The target is a GNAT family N-acetyltransferase.

Target sequence: MEVRVTSDPQVFEQTVFPFLQQDPVLHTIIMSNVHERANGTARAESEPSYYVSVHDPDVVGVAMRTPGRGVYLGALRDALAEPIADAYADVLPELTGVAGDRPAAHRFAARWVERRGGNLTETRGTRLHKLIDFTPLSADGGTPRPMNADEVDLVAAWGKDGFAEELSSGHHEWAGGRLADGTMWMWEVDGEAVSMVGYHLPLFGVCRVGPVYTPPEHRRHGYAGALTSHVSAMILADGNQACLYTDLANPTSNKIYYEAGYRPVADFVDVEFST

Starting minibinder sequence: SNGHSDEEVEAAAEEIEKMFDKAKKILEEMEEAGEVDEEAFEEAFKLTTEMIFLFDKYPALPPALLERVRVLFLRLGQFKGYSPYGGDDPWASQ

The two are predicted to dock like this:
């Protein structure tokens, strides 16, 4: 078993994407982050990313660490967590956390704390869903349409209210990007936007759906479900797979996604390190 | 033409081309420098949203021109870390 470390996203992509492409939905986070850096669409960063692959003799596990974030393991066999933690301990002076399958994330975290000291706390859980049994949904009136240019401020505000944390780009710049790539859709009732659902451009046949947001005054009319269903139908019509993540602490939206045909694939946790 | 005269559509296209050339120059200067000038970025961002607004108002404008504007706007957003494939976006908002 060999552990390899590289800061070159092009080398990493060439080495591991045949392995990751065996399940591009399961590995969508690693693939999107690596691809954007390898193809030059990612912003310039002042610090290197560090990518790890484990070989026995072929690739059997991967991890990534991009600037400003913890290590991302994703769907990793827990037996590979400690070798990966040792590799990161050799190149990172400090680390704020790790995310992945609960067994792997906790084994990584325990090894990191063993080597570097500190404490660990599980802070968040997420669930990956894949569109398997597509079912169109309807609402109490209205129609879907793309975001309009005069809605940048509205979409930014809804994004701020809908996301738990600030976007790295800022919410206005993010809303501008969604407008530019045509991937933010609105549900409209009597000339008023009442819900939004976005998605991302396809990568290796997978589109990640999100955000899904309805302001409180417009909830319980089926708008989010109908719009999610509409966006999902467009993704399938283009020949792509659809997936999305939900917060395990907020199960309310899981019913809507299940009714639209999404099914759970995997659960992940974040583990934070503190002193 | 959705109720707009050919002259109105042509005037809008000319205005878009002027704004496009200005925003493109700003973007190319930032790309060459390898860094973001915040005032220049905000000016380019405003220009590109105004161009998109004209496409919303005048549906008869050429789709090829809209595609050029979208490409420029996407390149601009990437300076601030916009992730078209979702690499850096948070996940738990769904």
């Amino acid at each position: 078993m060999e552990v390899r470390v590289t800061s070159d996203p092009q080398v990493f992509e060439q080495t591991v994407f045949p392995f990751l492409q065996q399940d591009p939905v399961l590995h969508t986070i690693i693939m999107s982050n690596v691809h954007e850096r390898a193809n030059g669409t990612a912003r310039a960063e002042s610090e290197p990313s560090y990518y790890v692959s484990v070989h026995d003799p072929d690739v059997v596990g991967v991890a990534m660490r991009t600037p400003g974030r913890g290590v991302y393991l994703g769907a990793l066999r827990d037996a590979l967590a400690e070798p990966i933690a040792d590799a990161y301990a050799d190149v990172l002076p400090e680390l704020t956390g790790v995310a992945g399958d609960r067994p792997a994330a906790h084994r990584f975290a325990a090894r990191w704390v063993e080597r570097r000291g500190g404490n660990l706390t599980e802070t968040r859980g997420t669930r990956l869903h894949k569109l398997i049994d597509f079912t169109p949904l309807s609402a109490d009136g209205g129609t879907p349409r793309p975001m309009n240019a005069d809605e940048v401020d509205l979409v930014a505000a809804w994004g701020k209210d809908g996301f738990a944390e600030e976007l790295s780009s800022g919410h206005h710049e993010w809303a501008g990007g969604r407008l530019a790539d045509g991937t933010m859709w609105m549900w409209e009732v009597d000339g008023e936007a009442v819900s939004m659902v976005g998605y991302h451009l396809p990568l290796f046949g997978v589109c990640r759906v999100g955000p899904v947001y309805t302001p409180p005054e417009h909830r319980r009319h089926g708008y989010a479900g109908a719009l999610t269903s509409h966006v999902s139908a467009m993704i399938l019509a283009d020949g792509n797979q659809a997936c999305l993540y939900t917060d395990l602490a907020n199960p309310t939206s899981n019913k809507i996604y299940y009714e639209a045909g999404y099914r759970p694939v995997a659960d992940f946790v974040d583990v934070e390190f503190s002193t | 033409s959705n109720g707009h005269s050919d002259e109105e559509v042509e005037a809008a296209a000319e205005e878009i081309e002027k704004m496009f050339d200005k925003a493109k120059k700003i973007l190319e200067e930032m790309e060459e420098a390898g860094e973001v000038d915040e005032e220049a970025f905000e000016e380019a961002f405003k220009l590109t949203t105004e161009m998109i607004f004209l496409f919303d108002k005048y549906p008869a404008l050429p789709p090829a021109l809209l595609e050029r504007v979208r490409v420029l706007f996407l390149r601009l957003g990437q300076f601030k870390g916009y992730s078209p494939y979702g690499g850096d976006d948070p996940w738990a908002s769904q």

All structures and outcomes here are predicted by a model, and none has been checked in the laboratory.

Q: Binder T49, in helix 2, only grazes target A149 and V152, while binder Q78, in helix 3, rests against target T41. Is T49I/Q78R expected to enhance or reduce affinity?

A: It is expected to enhance it. I49 now packs against target V152, and R78 keeps the T41 contact while hydrogen bonding to the backbone of target G40. Binder I52, F53 and F73 gain contacts with target A180, A149 and G177, respectively. Isoleucine plausibly suits a nonpolar valine better than threonine does, and arginine reaches farther than glutamine, but their shares cannot be separated. This variant becomes the baseline.

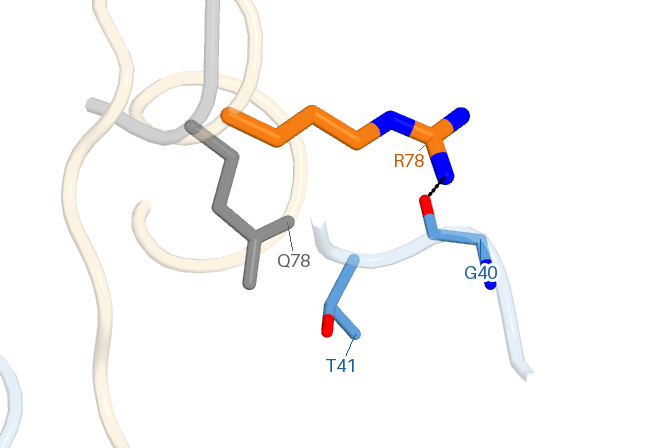
Q78R beside target G40 and T41, with the old side chain in gray, the new one in orange and target residues in blue. Dashes in these pictures mark polar contacts in a single prediction; only those that persist from model to model count as bonds in the text.

Q: Binder I49 meets target V152, binder R78 meets target G40 and T41, and the backbone of binder loop residue G87 hydrogen bonds to target N33 and E36. What is the predicted binding consequence of I49F/R78Q/G87S?

A: Decline. The predicted loss is large, and the binder can no longer be placed reliably, so its new contacts are unknown. R78Q only restores the starting residue, which points toward the other edits: phenylalanine may crowd position 49, or serine may disfavor a backbone shape that glycine allows. The baseline stays.

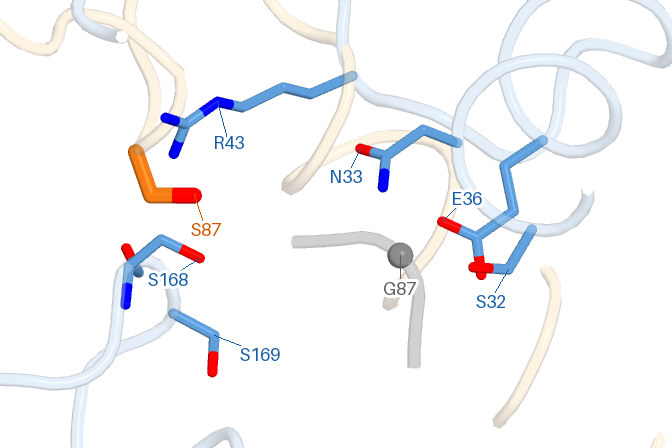
G87S, overlaid on the baseline pose, near target S32, N33 and E36.

Q: Binder F45, in helix 2, lies against target H172, E173 and G176. Binder I49 touches target V152, and binder R78 touches target G40 and T41. What is the predicted consequence of F45G/I49T/R78K for target engagement?

A: Probably much weaker engagement, with no dependable bound arrangement to inspect. F45G is the leading suspect, since it removes a broad aromatic surface and puts a flexible residue in a helix, although this variant does not isolate it. None of the edits is kept.

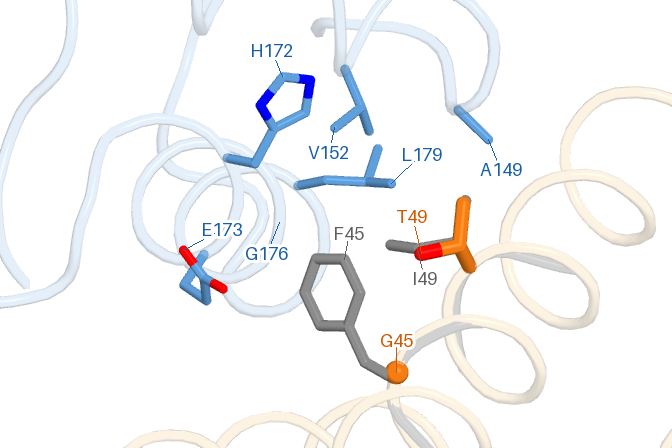
I49T and F45G, overlaid on the baseline pose, with target V152, H172, E173 and G176.

Q: In the binder's loop, Y82 sits against target W174, G177 and D181, hydrogen bonding to D181 and the G177 backbone. Binder Y85 contacts target H35, E36, L201, P202 and L203, and its backbone bonds to target E36 and R208. What would you expect if Y82F/Y85L were tested against the target?

A: Expect much weaker binding. F82 still touches target G177 and D181 but loses its hydrogen bonds and the W174 contact, while L85 loses target P202 and R208. Binder K80 and S83 also let go of target E173 and E36, respectively, though binder R78 gains a backbone bond to target A44. The missing hydroxyl at 82 and the smaller side chain at 85 could both contribute. The baseline is unchanged.

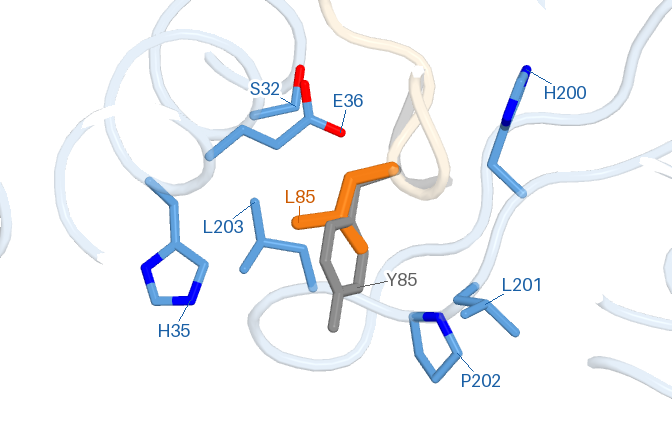
Y85L among target H35, E36, L201, P202 and L203.

Q: Binder R78 contacts target G40 and T41, binder G81 brushes target R43, S168 and S169, and binder D89 hydrogen bonds to target H200. Is R78E/G81L/D89N expected to be affinity-enhancing or affinity-reducing?

A: Expected to be strongly reducing. The modelled complex is too uncertain to show why. Glutamate cannot donate a hydrogen bond as arginine does, leucine may crowd the loop at 81, and asparagine removes a charge beside the target histidine. Any of these could matter, and all are dropped.

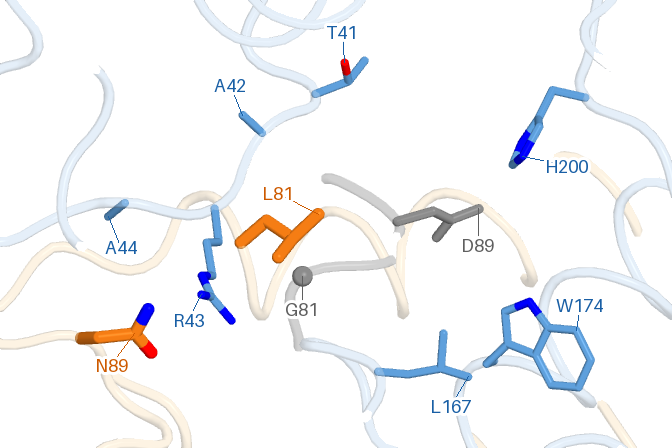
G81L and D89N, overlaid on the baseline pose, with target R43, L167, W174 and H200.

Q: Binder P84 leans on target L201 and shares a backbone-to-backbone hydrogen bond with it, while binder D89 bonds to target H200. Which verdict describes the predicted binding consequence of P84N/D89Q?

A: Decline. It is a steep one, and the prediction settles on no trustworthy placement. Proline may hold the loop in shape for its backbone bond, and the longer, neutral glutamine may suit target H200 less well than aspartate. The baseline keeps both original residues.

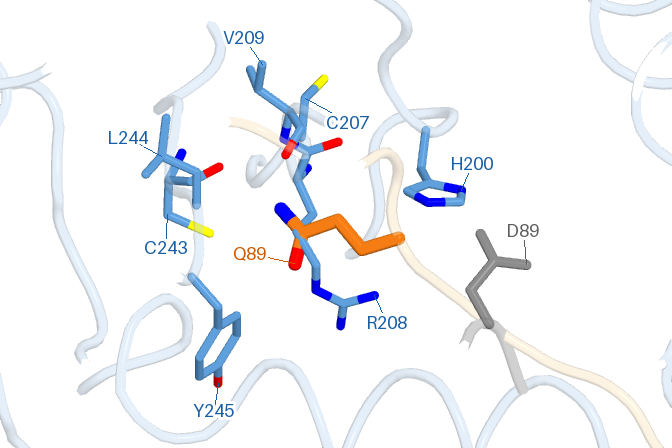
D89Q, overlaid on the baseline pose, near target H200, R208 and Y245.

Q: Binder Y85 spans target H35 and E36 and the target loop from L201 to L203. What do you predict Y85S alone does to target engagement?

A: Probably much weaker engagement. No reliable contacts can be read, but this time the effect belongs to a single edit. Serine keeps a hydroxyl and loses the ring, suggesting that the site needs a large side chain to bridge these target segments. That also fits the earlier variant containing Y85L. Y85 stays.

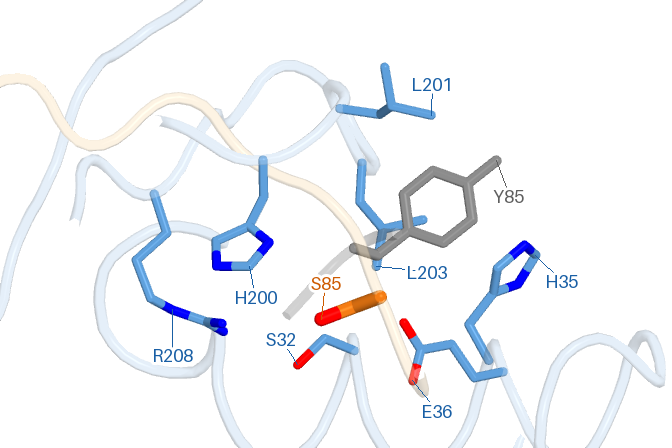
Y85S, overlaid on the baseline pose, with target H35, E36, L201 and L203.

Q: Binder P84 pairs with the backbone of target L201, and neighboring Y85 covers target H35, E36 and L201 to L203. What would you expect from testing P84S/Y85S against the target?

A: Expect far weaker binding, again without a credible bound structure. Y85S is enough to cause a large predicted loss, so this variant says little about P84S beyond its failure to compensate. Neither edit is carried forward.

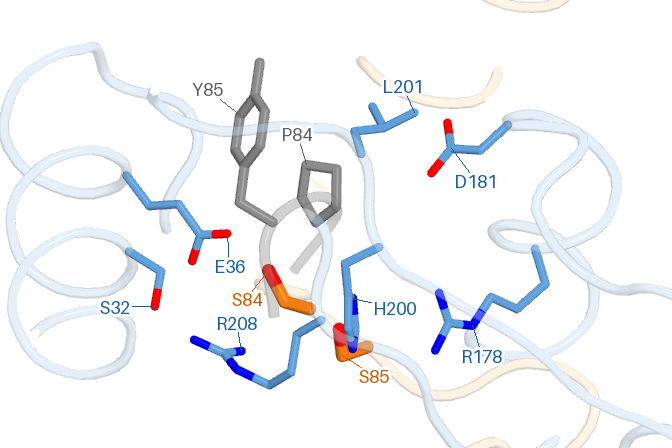
Y85S and P84S, overlaid on the baseline pose, near target E36, H200, L201 and R208.

Q: Binder R70, in helix 3, touches target A180 and hydrogen bonds to its backbone. Binder G87 bonds to target N33 and E36, and binder P90 rests on target E165 and L167. Is R70I/G87S/P90K expected to raise or lower affinity?

A: It is expected to lower it sharply, leaving the binder's position unresolved. Isoleucine cannot make arginine's side-chain hydrogen bond, and replacing glycine and proline may reshape the loop. G87S has now appeared in two poorly ranked variants, but always with other edits, so its role is unproven. The baseline holds.

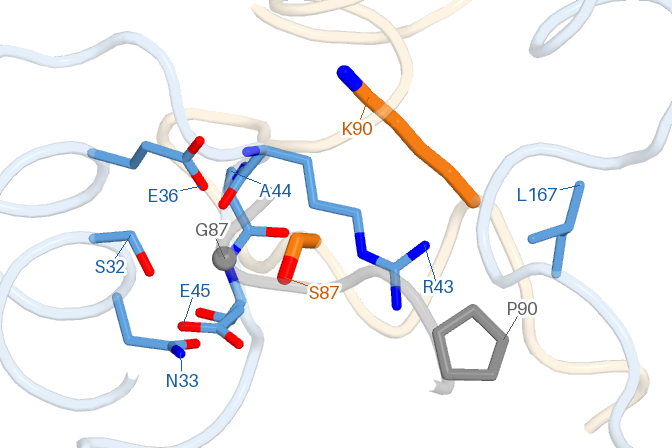
P90K and G87S, overlaid on the baseline pose, with target N33, E36, R43 and L167.

Q: Binder D56, in helix 2, hydrogen bonds to the backbone of target A149. Binder P84 contacts target L201, and binder P90 contacts target E165 and L167. What is predicted for binding with D56W/P84F/P90Y?

A: Decline. The drop is large, and the model offers no firm picture of the interface. Three bulky aromatics may be hard to accommodate, and losing both prolines may loosen the loop. The variant is set aside.

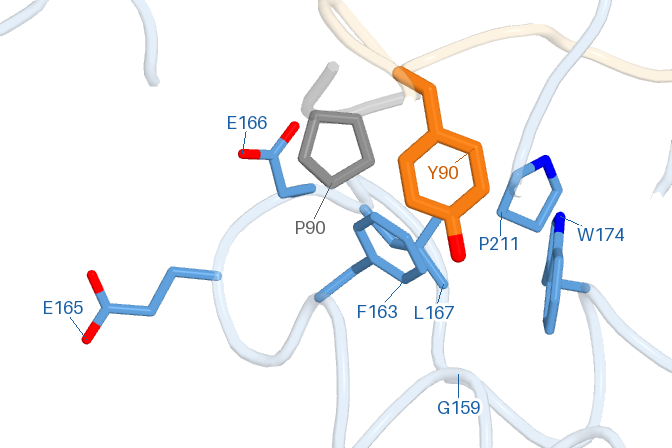
P90Y near target F163, E165, E166 and L167.

Q: Binder I52, in helix 2, nestles against target A149, L179 and A180. What is the predicted consequence of I52F for target engagement?

A: Probably much stronger engagement. F52 contacts target L179 and A180 but no longer A149, and binder G86 loses a backbone hydrogen bond to target H200. The contacts alone therefore do not explain the gain. The broader ring may simply cover this nonpolar patch more snugly. I52F joins the baseline.

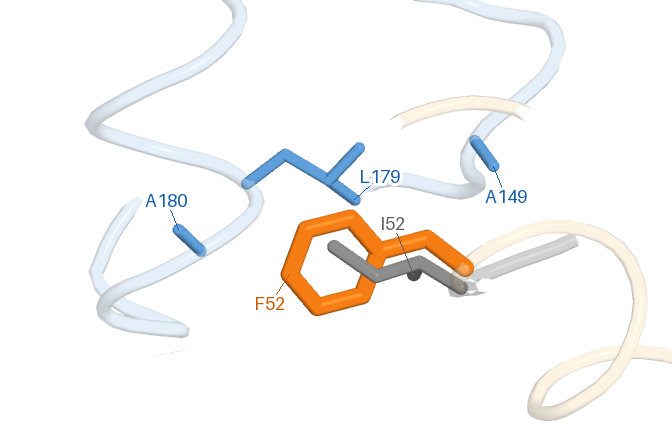
I52F beside target A149, L179 and A180.

Q: Binder F52 now lies against target L179 and A180. What would you expect if F52Y were applied and tested?

A: Expect much weaker binding. Y52 touches the same two residues, while binder R70 loses its hydrogen bond to the backbone of target A180. The only addition is a hydroxyl, which may be costly to bury against a nonpolar surface or may nudge the helices out of position. Together, isoleucine, phenylalanine and tyrosine suggest a preference for a large, wholly nonpolar side chain. F52 is retained.

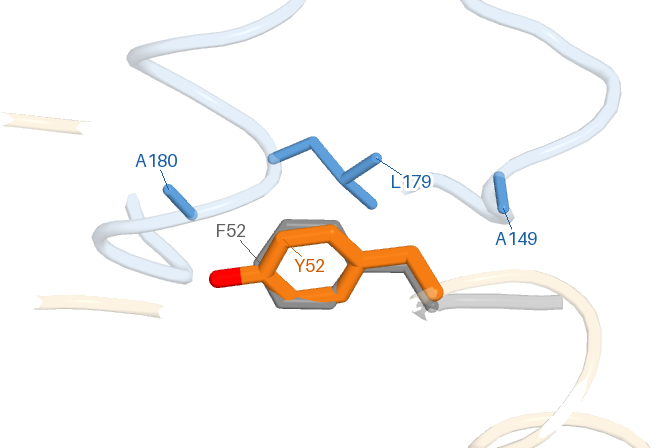
F52Y beside target A149, L179 and A180.

Q: Along binder helix 3, F73 covers target G176, G177 and A180, G77 has no lasting target contact, and R78 meets target G40 and T41. Is F73A/G77L/R78K expected to enhance or reduce affinity?

A: Expected to enhance it. A73 only skims target A180, but L77 now reaches target E173. K78 keeps the bond to the target G40 backbone and lies along T41, A42 and R43. Binder L74 gains contacts with target A180 and D181, and binder D56 with target N148. Moving bulk from 73 to 77 may let the helix seat better, though no single edit can take the credit. All three enter the baseline. Lysine's acceptance here also makes it a less likely culprit in F45G/I49T/R78K.

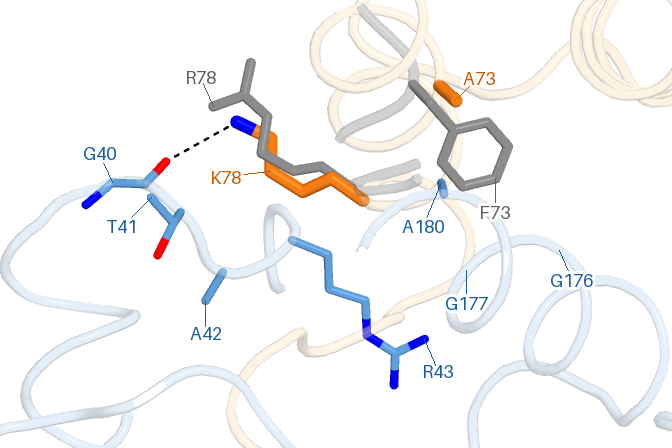
R78K and F73A with target G40, T41, A42, R43, G176, G177 and A180.

Q: Binder R70 bonds to the backbone of target A180, which binder A73 just brushes, and binder K80 rests against target E173. What verdict describes the predicted binding consequence of R70M/A73Q/K80Y?

A: Decline. It is severe, and the new contacts cannot be assigned with confidence. Methionine gives up arginine's hydrogen bond, glutamine brings a polar group where phenylalanine and alanine have both served, and tyrosine removes a positive charge beside a target glutamate. Each is a possible cause, and the baseline stands.

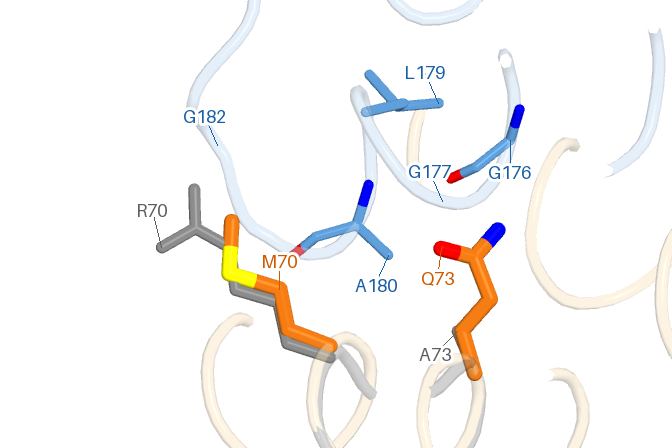
R70M and A73Q, overlaid on the baseline pose, near target G176, G177, L179 and A180.

Q: Binder R70 both presses against target A180 and hydrogen bonds to its backbone. What do you predict R70L alone does to target engagement?

A: Probably weaker engagement. L70 still touches target A180 but cannot form the hydrogen bond. Binder L74 loses target A180 and D181, and binder D56 loses target N148, although binder D89 gains contact with target H200. Arginine's bond near the end of the target helix may steady the surrounding packing. R70 is kept.

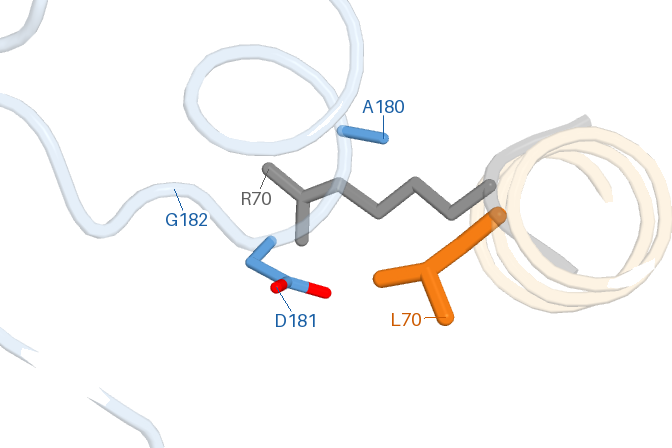
R70L beside target A180, D181 and G182.

The best design overall carries T49I/I52F/F73A/G77L/Q78K relative to the start and is predicted to bind far better.

Final sequence: SNGHSDEEVEAAAEEIEKMFDKAKKILEEMEEAGEVDEEAFEEAFKLTIEMFFLFDKYPALPPALLERVRVLALRLLKFKGYSPYGGDDPWASQ

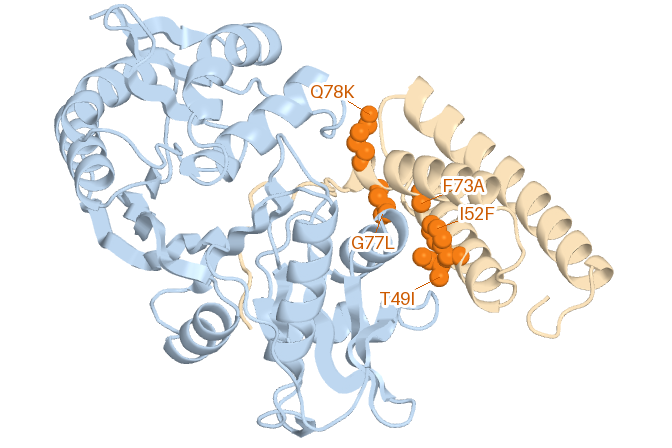
The whole final complex, with the target in pale blue, the binder in pale orange and side chains that differ from the start as orange spheres.

Against this target, the predictions favor a nonpolar face on binder helix 2. The clearest preference is phenylalanine at 52, against target L179 and A180. Grouped edits also support isoleucine at 49, against target V152, and phenylalanine at 45, against target H172, E173 and G176. On helix 3 they favor arginine at 70 to bond with the target A180 backbone, a small residue at 73 combined with leucine at 77, and a long, positively charged hydrogen-bond donor at 78 to reach target G40.

In the binder's loop, the predictions favor tyrosine at 85, bridging target E36 and L201 to L203, and probably tyrosine at 82, hydrogen bonding to target G177 and D181. They argue directly against tyrosine at 52, serine at 85 and leucine at 70. Replacing binder G81, P84, G87, D89 or P90 also looks risky, with the caution that each was changed only alongside other edits.